# Fitting a nanobody to a KTSC domain

A surface that mixes aromatic rings, opposite charges and exposed backbone poses a chemical problem: a binder must cover nonpolar patches while compensating polar groups for the water they lose. Here that surface belongs to a KTSC domain-containing protein from Thermomonosporaceae.

Target sequence: MVLTPISSSHLLAAGYDSTTRTLSVQFKGGEIYQYFEVPGSIYEEMVRAQPHPWSAVNRTLRAGYAYRRLS

Starting nanobody: QVQLVESGGGSVQAGGSLRLSCAASGRTSSIKYMAWFRQAPGKERENVAVIRVKSGGAYYAESVKGRFTISRDNAKNTVYLQMNSLKPEDTAVYYCAARDLGWGDFTNPRVYQYWGQGTQVTVSS

Folding the sequences together gives this model.
Amino acid sequence: MVLTPISSSHLLAAGYDSTTRTLSVQFKGGEIYQYFEVPGSIYEEMVRAQPHPWSAVNRTLRAGYAYRRLS
Amino acid sequence: QVQLVESGGGSVQAGGSLRLSCAASGRTSSIKYMAWFRQAPGKERENVAVIRVKSGGAYYAESVKGRFTISRDNAKNTVYLQMNSLKPEDTAVYYCAARDLGWGDFTNPRVYQYWGQGTQVTVSS
Repeated sequence: MVLTPISSSHLLAAGYDSTTRTLSVQFKGGEIYQYFEVPGSIYEEMVRAQPHPWSAVNRTLRAGYAYRRLS
Repeated sequence: QVQLVESGGGSVQAGGSLRLSCAASGRTSSIKYMAWFRQAPGKERENVAVIRVKSGGAYYAESVKGRFTISRDNAKNTVYLQMNSLKPEDTAVYYCAARDLGWGDFTNPRVYQYWGQGTQVTVSS
């Protein structure tokens, strides 16, 4: 899992693994969540939406995809 | 309605292996995820592994990654947990669970609608 720093009021970092179609996000509090079976276009939307990447996608992710907290 | 029946539990020495089975019956066509949970005495029930029924995608708790494998057969009515390199810390009642939602936190036991009765796994040192 590779996380890249991102400009955001909510996130420290995010990353996308196209092989597993897994989106990972790290929040400012240190928590890491993984969202599964996510199209790469959602990650691209996050990156394009800086400095508001989480606001751009969070409703879609929480309502449409399975996820877990890693930490 | 869905019924789940676990089997394959037992006692084994540390380093050994066991294979758990979970047979599903009833209206299984709506099931999106199946999972194994475990509960040791005095502890909360915790997720061990999850399998996405349609794709076969598998997810594991960090404590079992590399040692346990969740799988299902081609008939799609039975899910397995192959448990290798067992440790005394793996001692627990193991539960099979199923859910019909394709989104949300699949490690949270509260989001699963169907549960088996549990099967005891005991790992002695």

All structures and binding changes are computed, and none has been checked by measurement. Numbering runs sequentially along each chain, not by an antibody scheme, and residues belong to the nanobody unless labelled as the target's. Each candidate is made from, and compared with, the best design so far.

## S55Y, G104I and D105Y

Q: The starting nanobody has no reliably modelled placement, so its contacts are unknown. S55Y enlarges a residue in the CDR2 binding loop, while G104I and D105Y add bulk to CDR3. Is the prediction affinity-enhancing, affinity-reducing or neutral?

A: Affinity-reducing. Placement stays uncertain, so contacts cannot explain why.

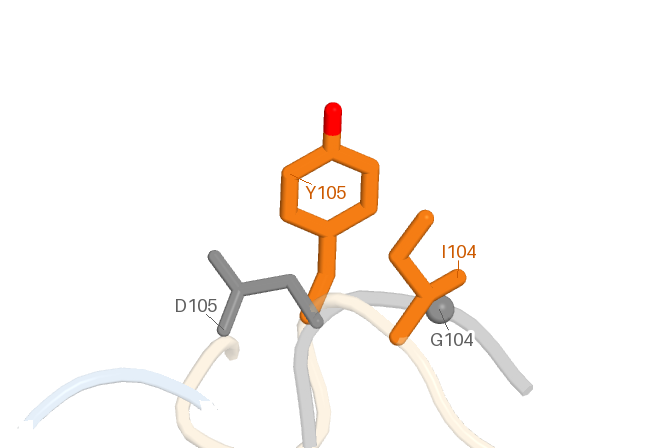
G104I and D105Y, with the old binder overlaid on the new pose: old side chains are gray, new ones orange, and target residues, otherwise blue, are too distant to draw. Here and below, any dashes link polar atoms that lie close in one sampled model; the text counts only contacts that most of the models share.

## Y59L, D105E and F106H

Q: Y59L removes a CDR2 ring, while in CDR3 D105E lengthens an acid and F106H adds polarity. Are they predicted to strengthen or weaken binding?

A: To weaken it, again without a dependable interface to interpret.

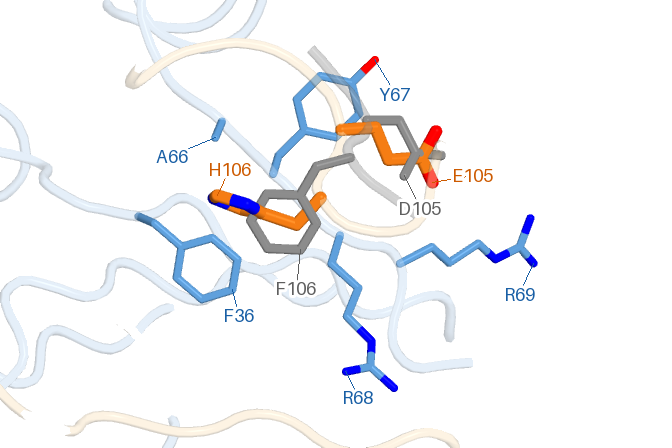
F106H and D105E, with target F36 and A66 to R69.

## Y59F and G104Y

Q: Y59F removes a hydroxyl, and G104Y replaces flexible glycine with an aromatic residue. Say whether they raise predicted binding.

A: They don't; they lower it. Where this candidate sits is unresolved.

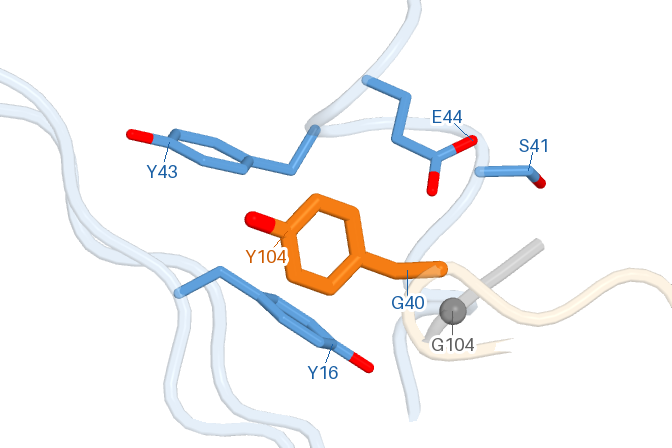
G104Y in overlay, with target Y16, Y43 and E44.

## Y33I, S55Y and D105F

Q: Y33I puts a branched side chain in CDR1, while S55Y and D105F add rings to the other loops. Classify the expected effect on affinity.

A: Affinity-reducing, with no trustworthy contacts to suggest a cause.

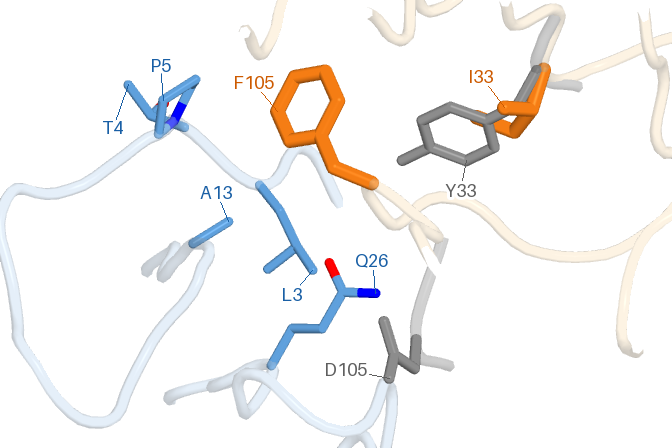
D105F and Y33I in overlay, with target L3, P5 and Q26.

## Y33F and G104W

Q: Y33F makes a CDR1 ring less polar, and G104W swaps the smallest residue for the largest. Is stronger or weaker binding predicted?

A: Weaker. The extra aromatic surface brings no settled placement.

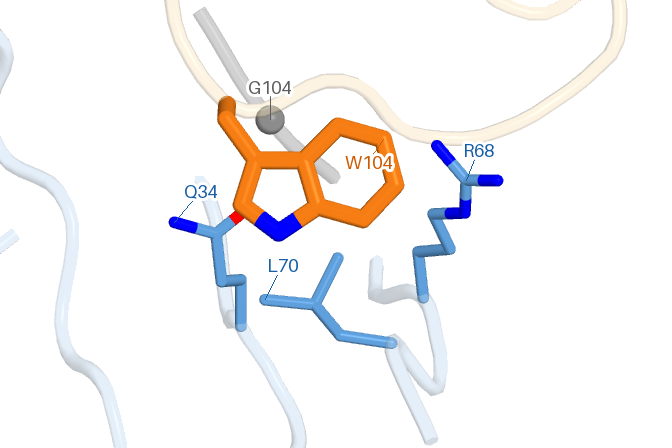
G104W in overlay, with target Q34, R68 and L70.

## Y59I and W103L

Q: Y59I and W103L exchange rings in CDR2 and CDR3 for smaller aliphatic side chains. Do they raise modelled binding?

A: No, they lower it, and the geometry is too doubtful to say why.

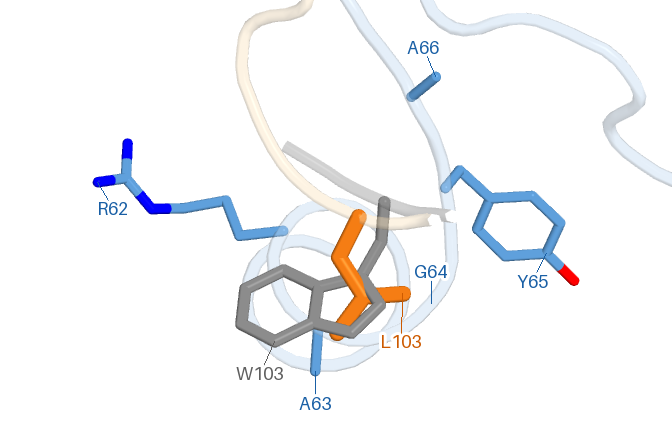
W103L, with target R62 to A66.

## Y33R, R52D and Y59R

Q: Y33R and Y59R add positive charges, while R52D reverses one in CDR2. Is the computed effect affinity-enhancing, affinity-reducing or neutral?

A: Affinity-reducing, with no credible pose. The starting nanobody remains the best design so far.

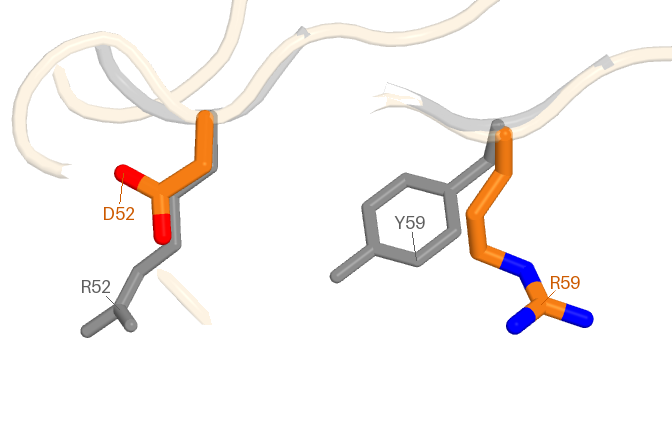
Y59R and R52D in overlay, with no target residue near enough to draw.

## F106I and T107D

Q: In CDR3, F106I trades a ring for a branched hydrocarbon and T107D adds an acid. Neither old residue has known contacts. Is binding predicted to strengthen or weaken?

A: To strengthen, and a well-defined interface appears. I106 rests against target F36 and R68, and its backbone hydrogen-bonds to that of target Y67. D107 lies against target R68 and forms a salt bridge with it. A nonpolar fit beside a charge pair plausibly anchors the loop, though neither mutation is tested alone. Both carry forward.

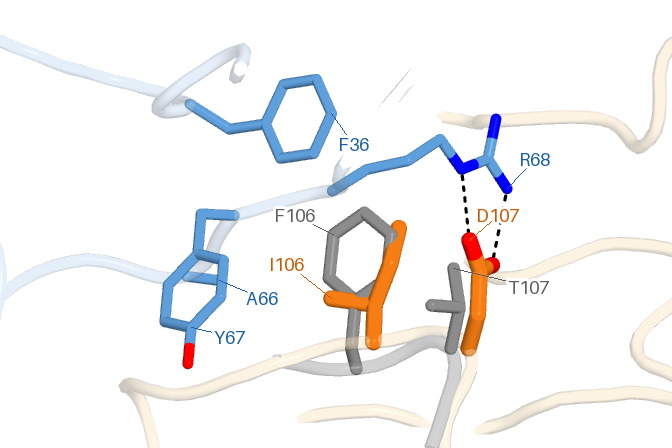
F106I and T107D, with target F36, A66, Y67 and R68.

## Y33L and S55T

Q: Y33 contacts target A66, and S55 hydrogen-bonds to target E37. Classify the predicted effect of Y33L with S55T on affinity.

A: Affinity-reducing. T55 keeps the hydrogen bond, but L33 has no lasting contact, and I106 now reaches target A66. Leucine's shorter reach or threonine's extra methyl could be responsible. Neither is kept.

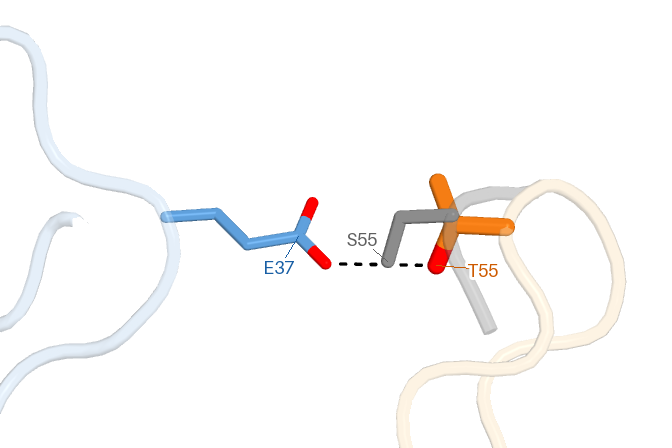
S55T, with target E37.

## R52K and D105L

Q: R52 lies against target E37 in a salt bridge, and D105 leans on target Y67. Are R52K and D105L predicted to strengthen or weaken binding?

A: To weaken it, so both are dropped. K52 preserves the bridge, and L105 touches target Y67 and R68. However, D107 loses its bridge to target R68, which now sits near the like-charged nanobody residue K65. Disrupting that charge pair may outweigh the added nonpolar contact.

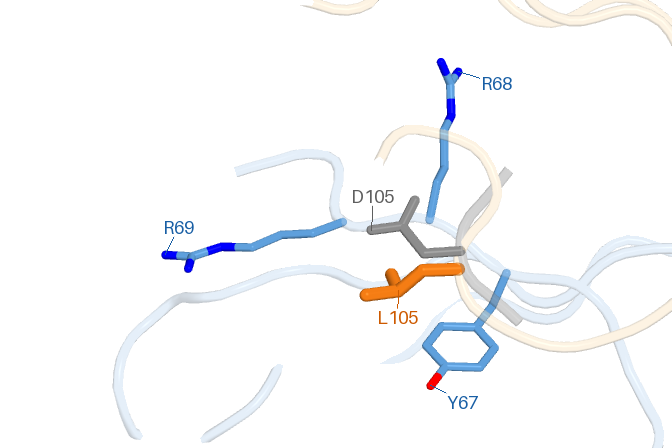
D105L, with target Y67, R68 and R69.

## Y33F, G102F and G104T

Q: Y33 meets target A66, G102 grazes target G64 to A66, and G104 makes backbone-to-backbone hydrogen bonds with target Y65 and Y67. Say whether Y33F, G102F and G104T raise predicted binding.

A: They don't; they lower it sharply, and the defined pose is lost. The glycines probably let CDR3 approach closely enough for backbone pairing, which side chains could obstruct, although Y33F may contribute. None is kept.

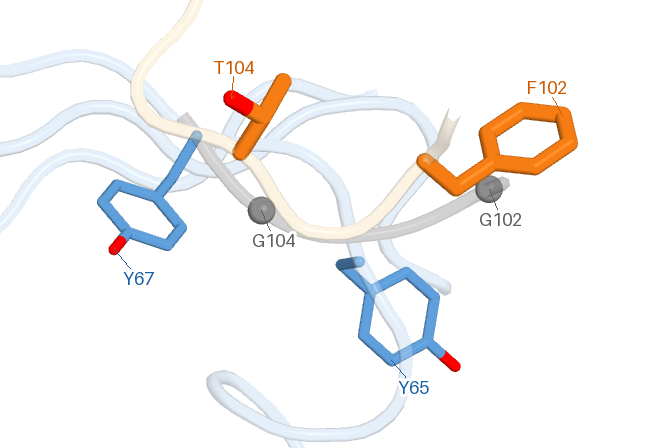
G104T and G102F, with target Y65 and Y67.

## G57N, D100N and W103Y

Q: G57 in CDR2 skims target E37. In CDR3, D100 has no regular target partner and W103 covers target A63, G64 and Y65. Classify G57N, D100N and W103Y together by expected affinity.

A: Affinity-enhancing. N57 hydrogen-bonds to target E37, as Y59 now does too. Y103 covers the same patch as tryptophan, and N100 stays out of contact. Offering donors to a carboxylate is a plausible benefit, but the credit cannot be divided. All three carry forward.

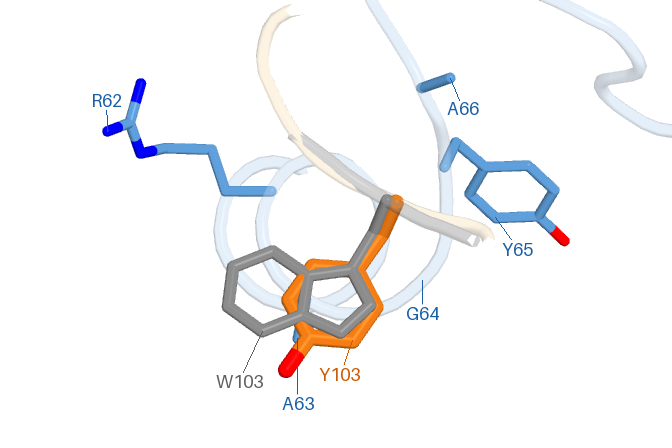
W103Y, with target R62 to A66.

## R52L

Q: R52 presses against target E37 and pairs with its charge. Is R52L predicted to strengthen or weaken binding?

A: To strengthen it, and the mutation is kept. L52 still touches target E37, without a salt bridge. Y33 loses target A66, and Y59 its hydrogen bond to target E37.

This single mutation isolates the gain, yet the contacts alone do not explain it. Perhaps dehydrating and immobilizing arginine costs more than its salt bridge repays, whereas leucine sits cheaply against glutamate's hydrocarbon stem.

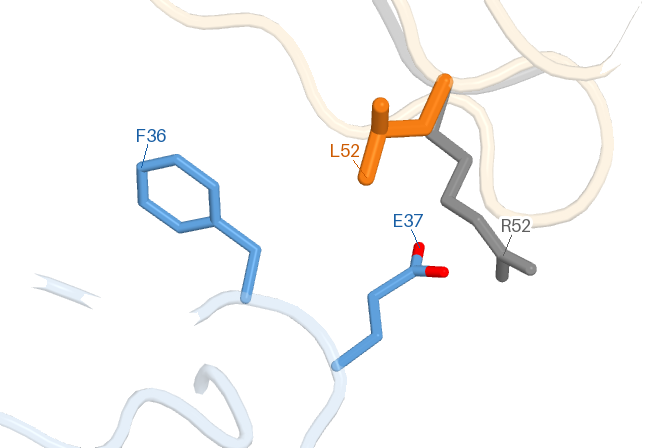
R52L, with target F36 and E37.

## N57Y and D105Y

Q: N57 now only brushes target T20 and E37, while D105 rests on target Y67. Do N57Y and D105Y raise computed binding?

A: No, it falls steeply, and both are discarded. Y57 touches target T20 and hydrogen-bonds to the backbone of target T19. Y105 contacts target Y67 and R68, but that arginine loses its bridge to D107 and its hydrogen bond to framework N47. As with D105L, a bulkier, uncharged residue here may disturb the arginine's polar partnerships.

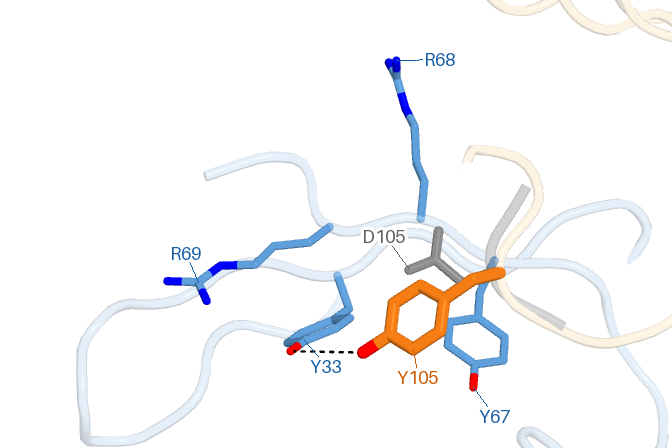
D105Y, with target Y33, Y67, R68 and R69.

## S55G and L101K

Q: S55 hydrogen-bonds to target E37, and L101 in CDR3 makes no persistent target contact. Is S55G with L101K modelled as affinity-enhancing, affinity-reducing or neutral?

A: Affinity-enhancing. G55 bonds to target E37 through its backbone, L52 gains contact with target A66, and K101 remains unengaged. Glycine may let CDR2 settle closer, or lysine may suit a position away from the interface better than leucine. Both carry forward.

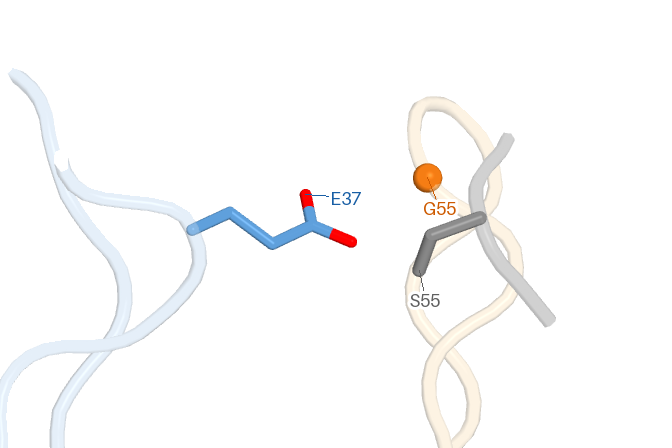
S55G, with target E37.

## N57Y and D107G

Q: In the best design so far, N57 hydrogen-bonds to target E37 and D107 forms a salt bridge with target R68. Are N57Y and D107G expected to strengthen or weaken binding?

A: To weaken it greatly. Y57 touches target E37 without a hydrogen bond, and G55 loses its own. G107 merely grazes target Y67, leaving target R68 without D107 or N47 and near positive K65. Stripping partners from both target charges probably explains the drop. Neither mutation stays.

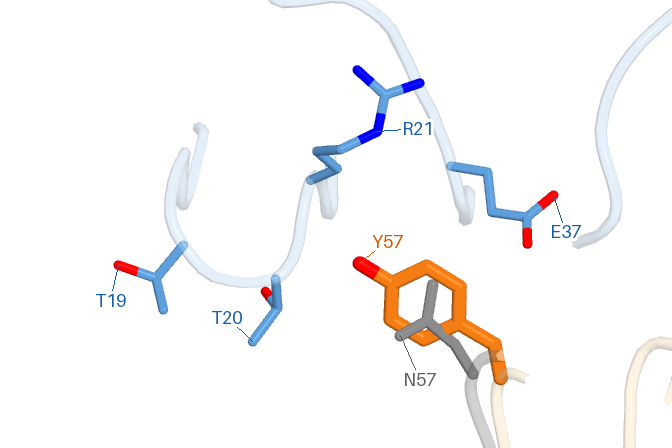
N57Y, with target T19, T20, R21 and E37.

## L52K, Y59L and Y103I

Q: L52 contacts target E37 and A66, Y59 meets target F36, and Y103 covers target A63 to Y65. Say whether L52K, Y59L and Y103I raise predicted binding.

A: They don't; they lower it substantially and are dropped. K52 gains a salt bridge to target E37 but leaves target A66, and G55 loses its hydrogen bond. L59 and I103 keep the old neighbours, though perhaps cover them less well than rings. The restored charge pair does not rescue this combination.

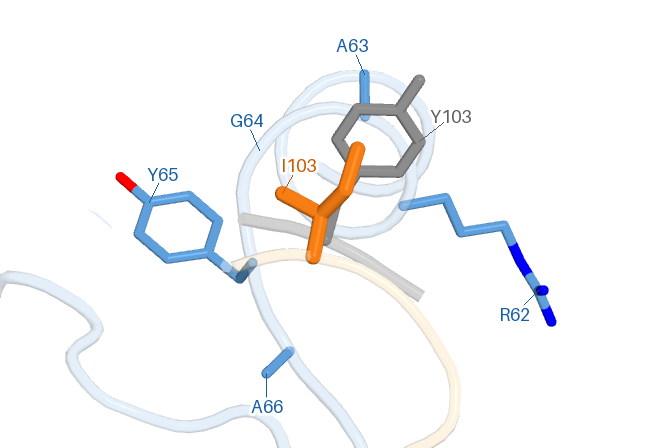
Y103I, with target R62 to A66.

## L52N and I106V

Q: L52 sits against target E37 and A66. I106 contacts target F36 and R68 and pairs with the backbone of target Y67. Classify the predicted affinity effect of L52N with I106V.

A: Strongly affinity-reducing, so neither is kept. N52 hydrogen-bonds to target E37 but loses target A66, and the G55 bond disappears. Y59 gains a bond to the backbone of target T20, and V106 retains isoleucine's partners. Both mutations remove nonpolar surface, which may matter more than the new hydrogen bonds.

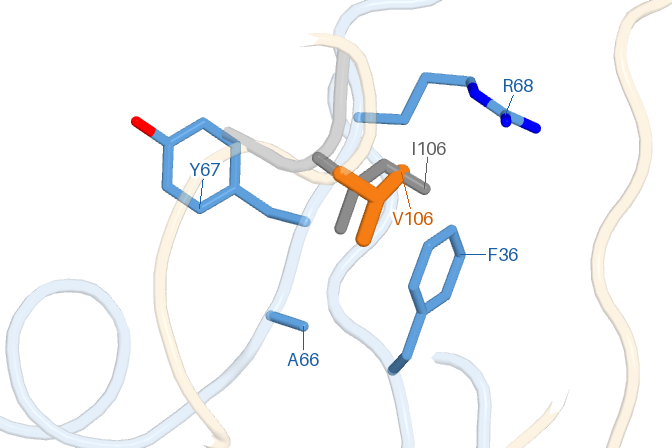
I106V, with target F36, A66, Y67 and R68.

## K54R and Y59S

Q: In CDR2, K54 makes glancing contact with target E37, and Y59 lies against target F36. Are K54R and Y59S predicted to strengthen or weaken binding?

A: To weaken it severely. R54 stays peripheral, while S59 still touches target F36 and hydrogen-bonds to target R68. L52 loses target A66, and N57 switches its bond from target E37 to the backbone of target T20. Removing the ring may shift CDR2, though K54R cannot be excluded. Both are discarded.

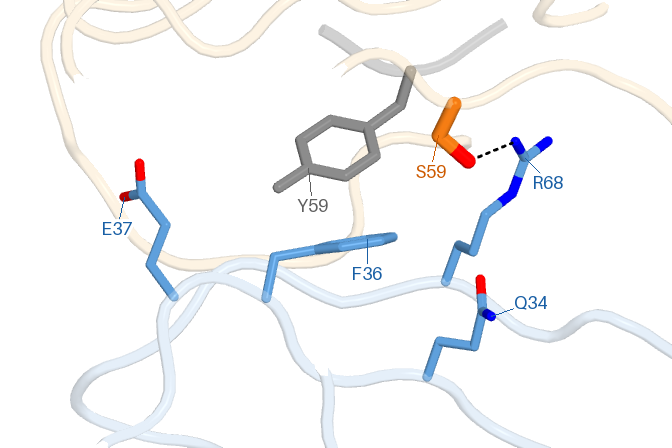
Y59S, with target Q34, F36, E37 and R68.

## The resulting design

The best design overall carries R52L, S55G, G57N, D100N, L101K, W103Y, F106I and T107D. It is predicted to bind far better than the start, with a confidently modelled interface.

Final nanobody: QVQLVESGGGSVQAGGSLRLSCAASGRTSSIKYMAWFRQAPGKERENVAVILVKGGNAYYAESVKGRFTISRDNAKNTVYLQMNSLKPEDTAVYYCAARNKGYGDIDNPRVYQYWGQGTQVTVSS

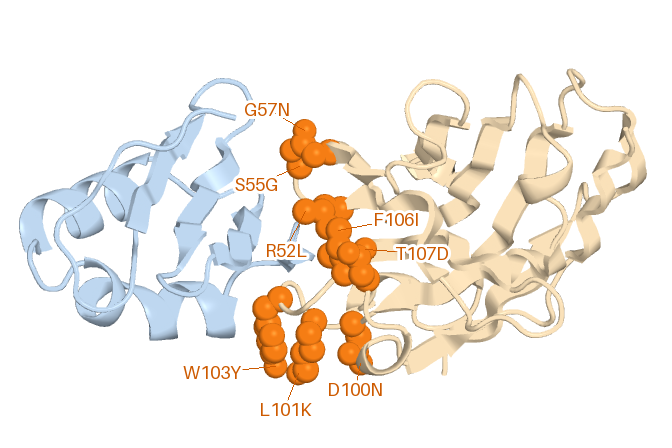
The whole final complex, with the target pale blue, the nanobody pale orange and side chains that differ from the start as orange spheres.

## What this target wants

The predictions favor a CDR3 that pairs backbone to backbone with target Y65, A66 and Y67, through G102, G104 and I106. Around that pairing, they favor aromatic Y103 over target A63 to Y65, compact D105 against target Y67, and nonpolar I106 against target F36 and R68. Target R68 also takes an acid at 107, supported by hydrogen bonds from framework N47 and the Y60 backbone.

In CDR2, they favor neutral partners for target E37: nonpolar L52, which also reaches target A66, and hydrogen bonds from N57 and the G55 backbone. Y59 supplies a ring against target F36.

The warnings are less certain, because every losing candidate combines mutations. The predictions argue against side chains at 102 and 104, bulky uncharged residues at 105, tyrosine at 57, charged or polar residues at 52, and removing the ring at 59 or the acid at 107.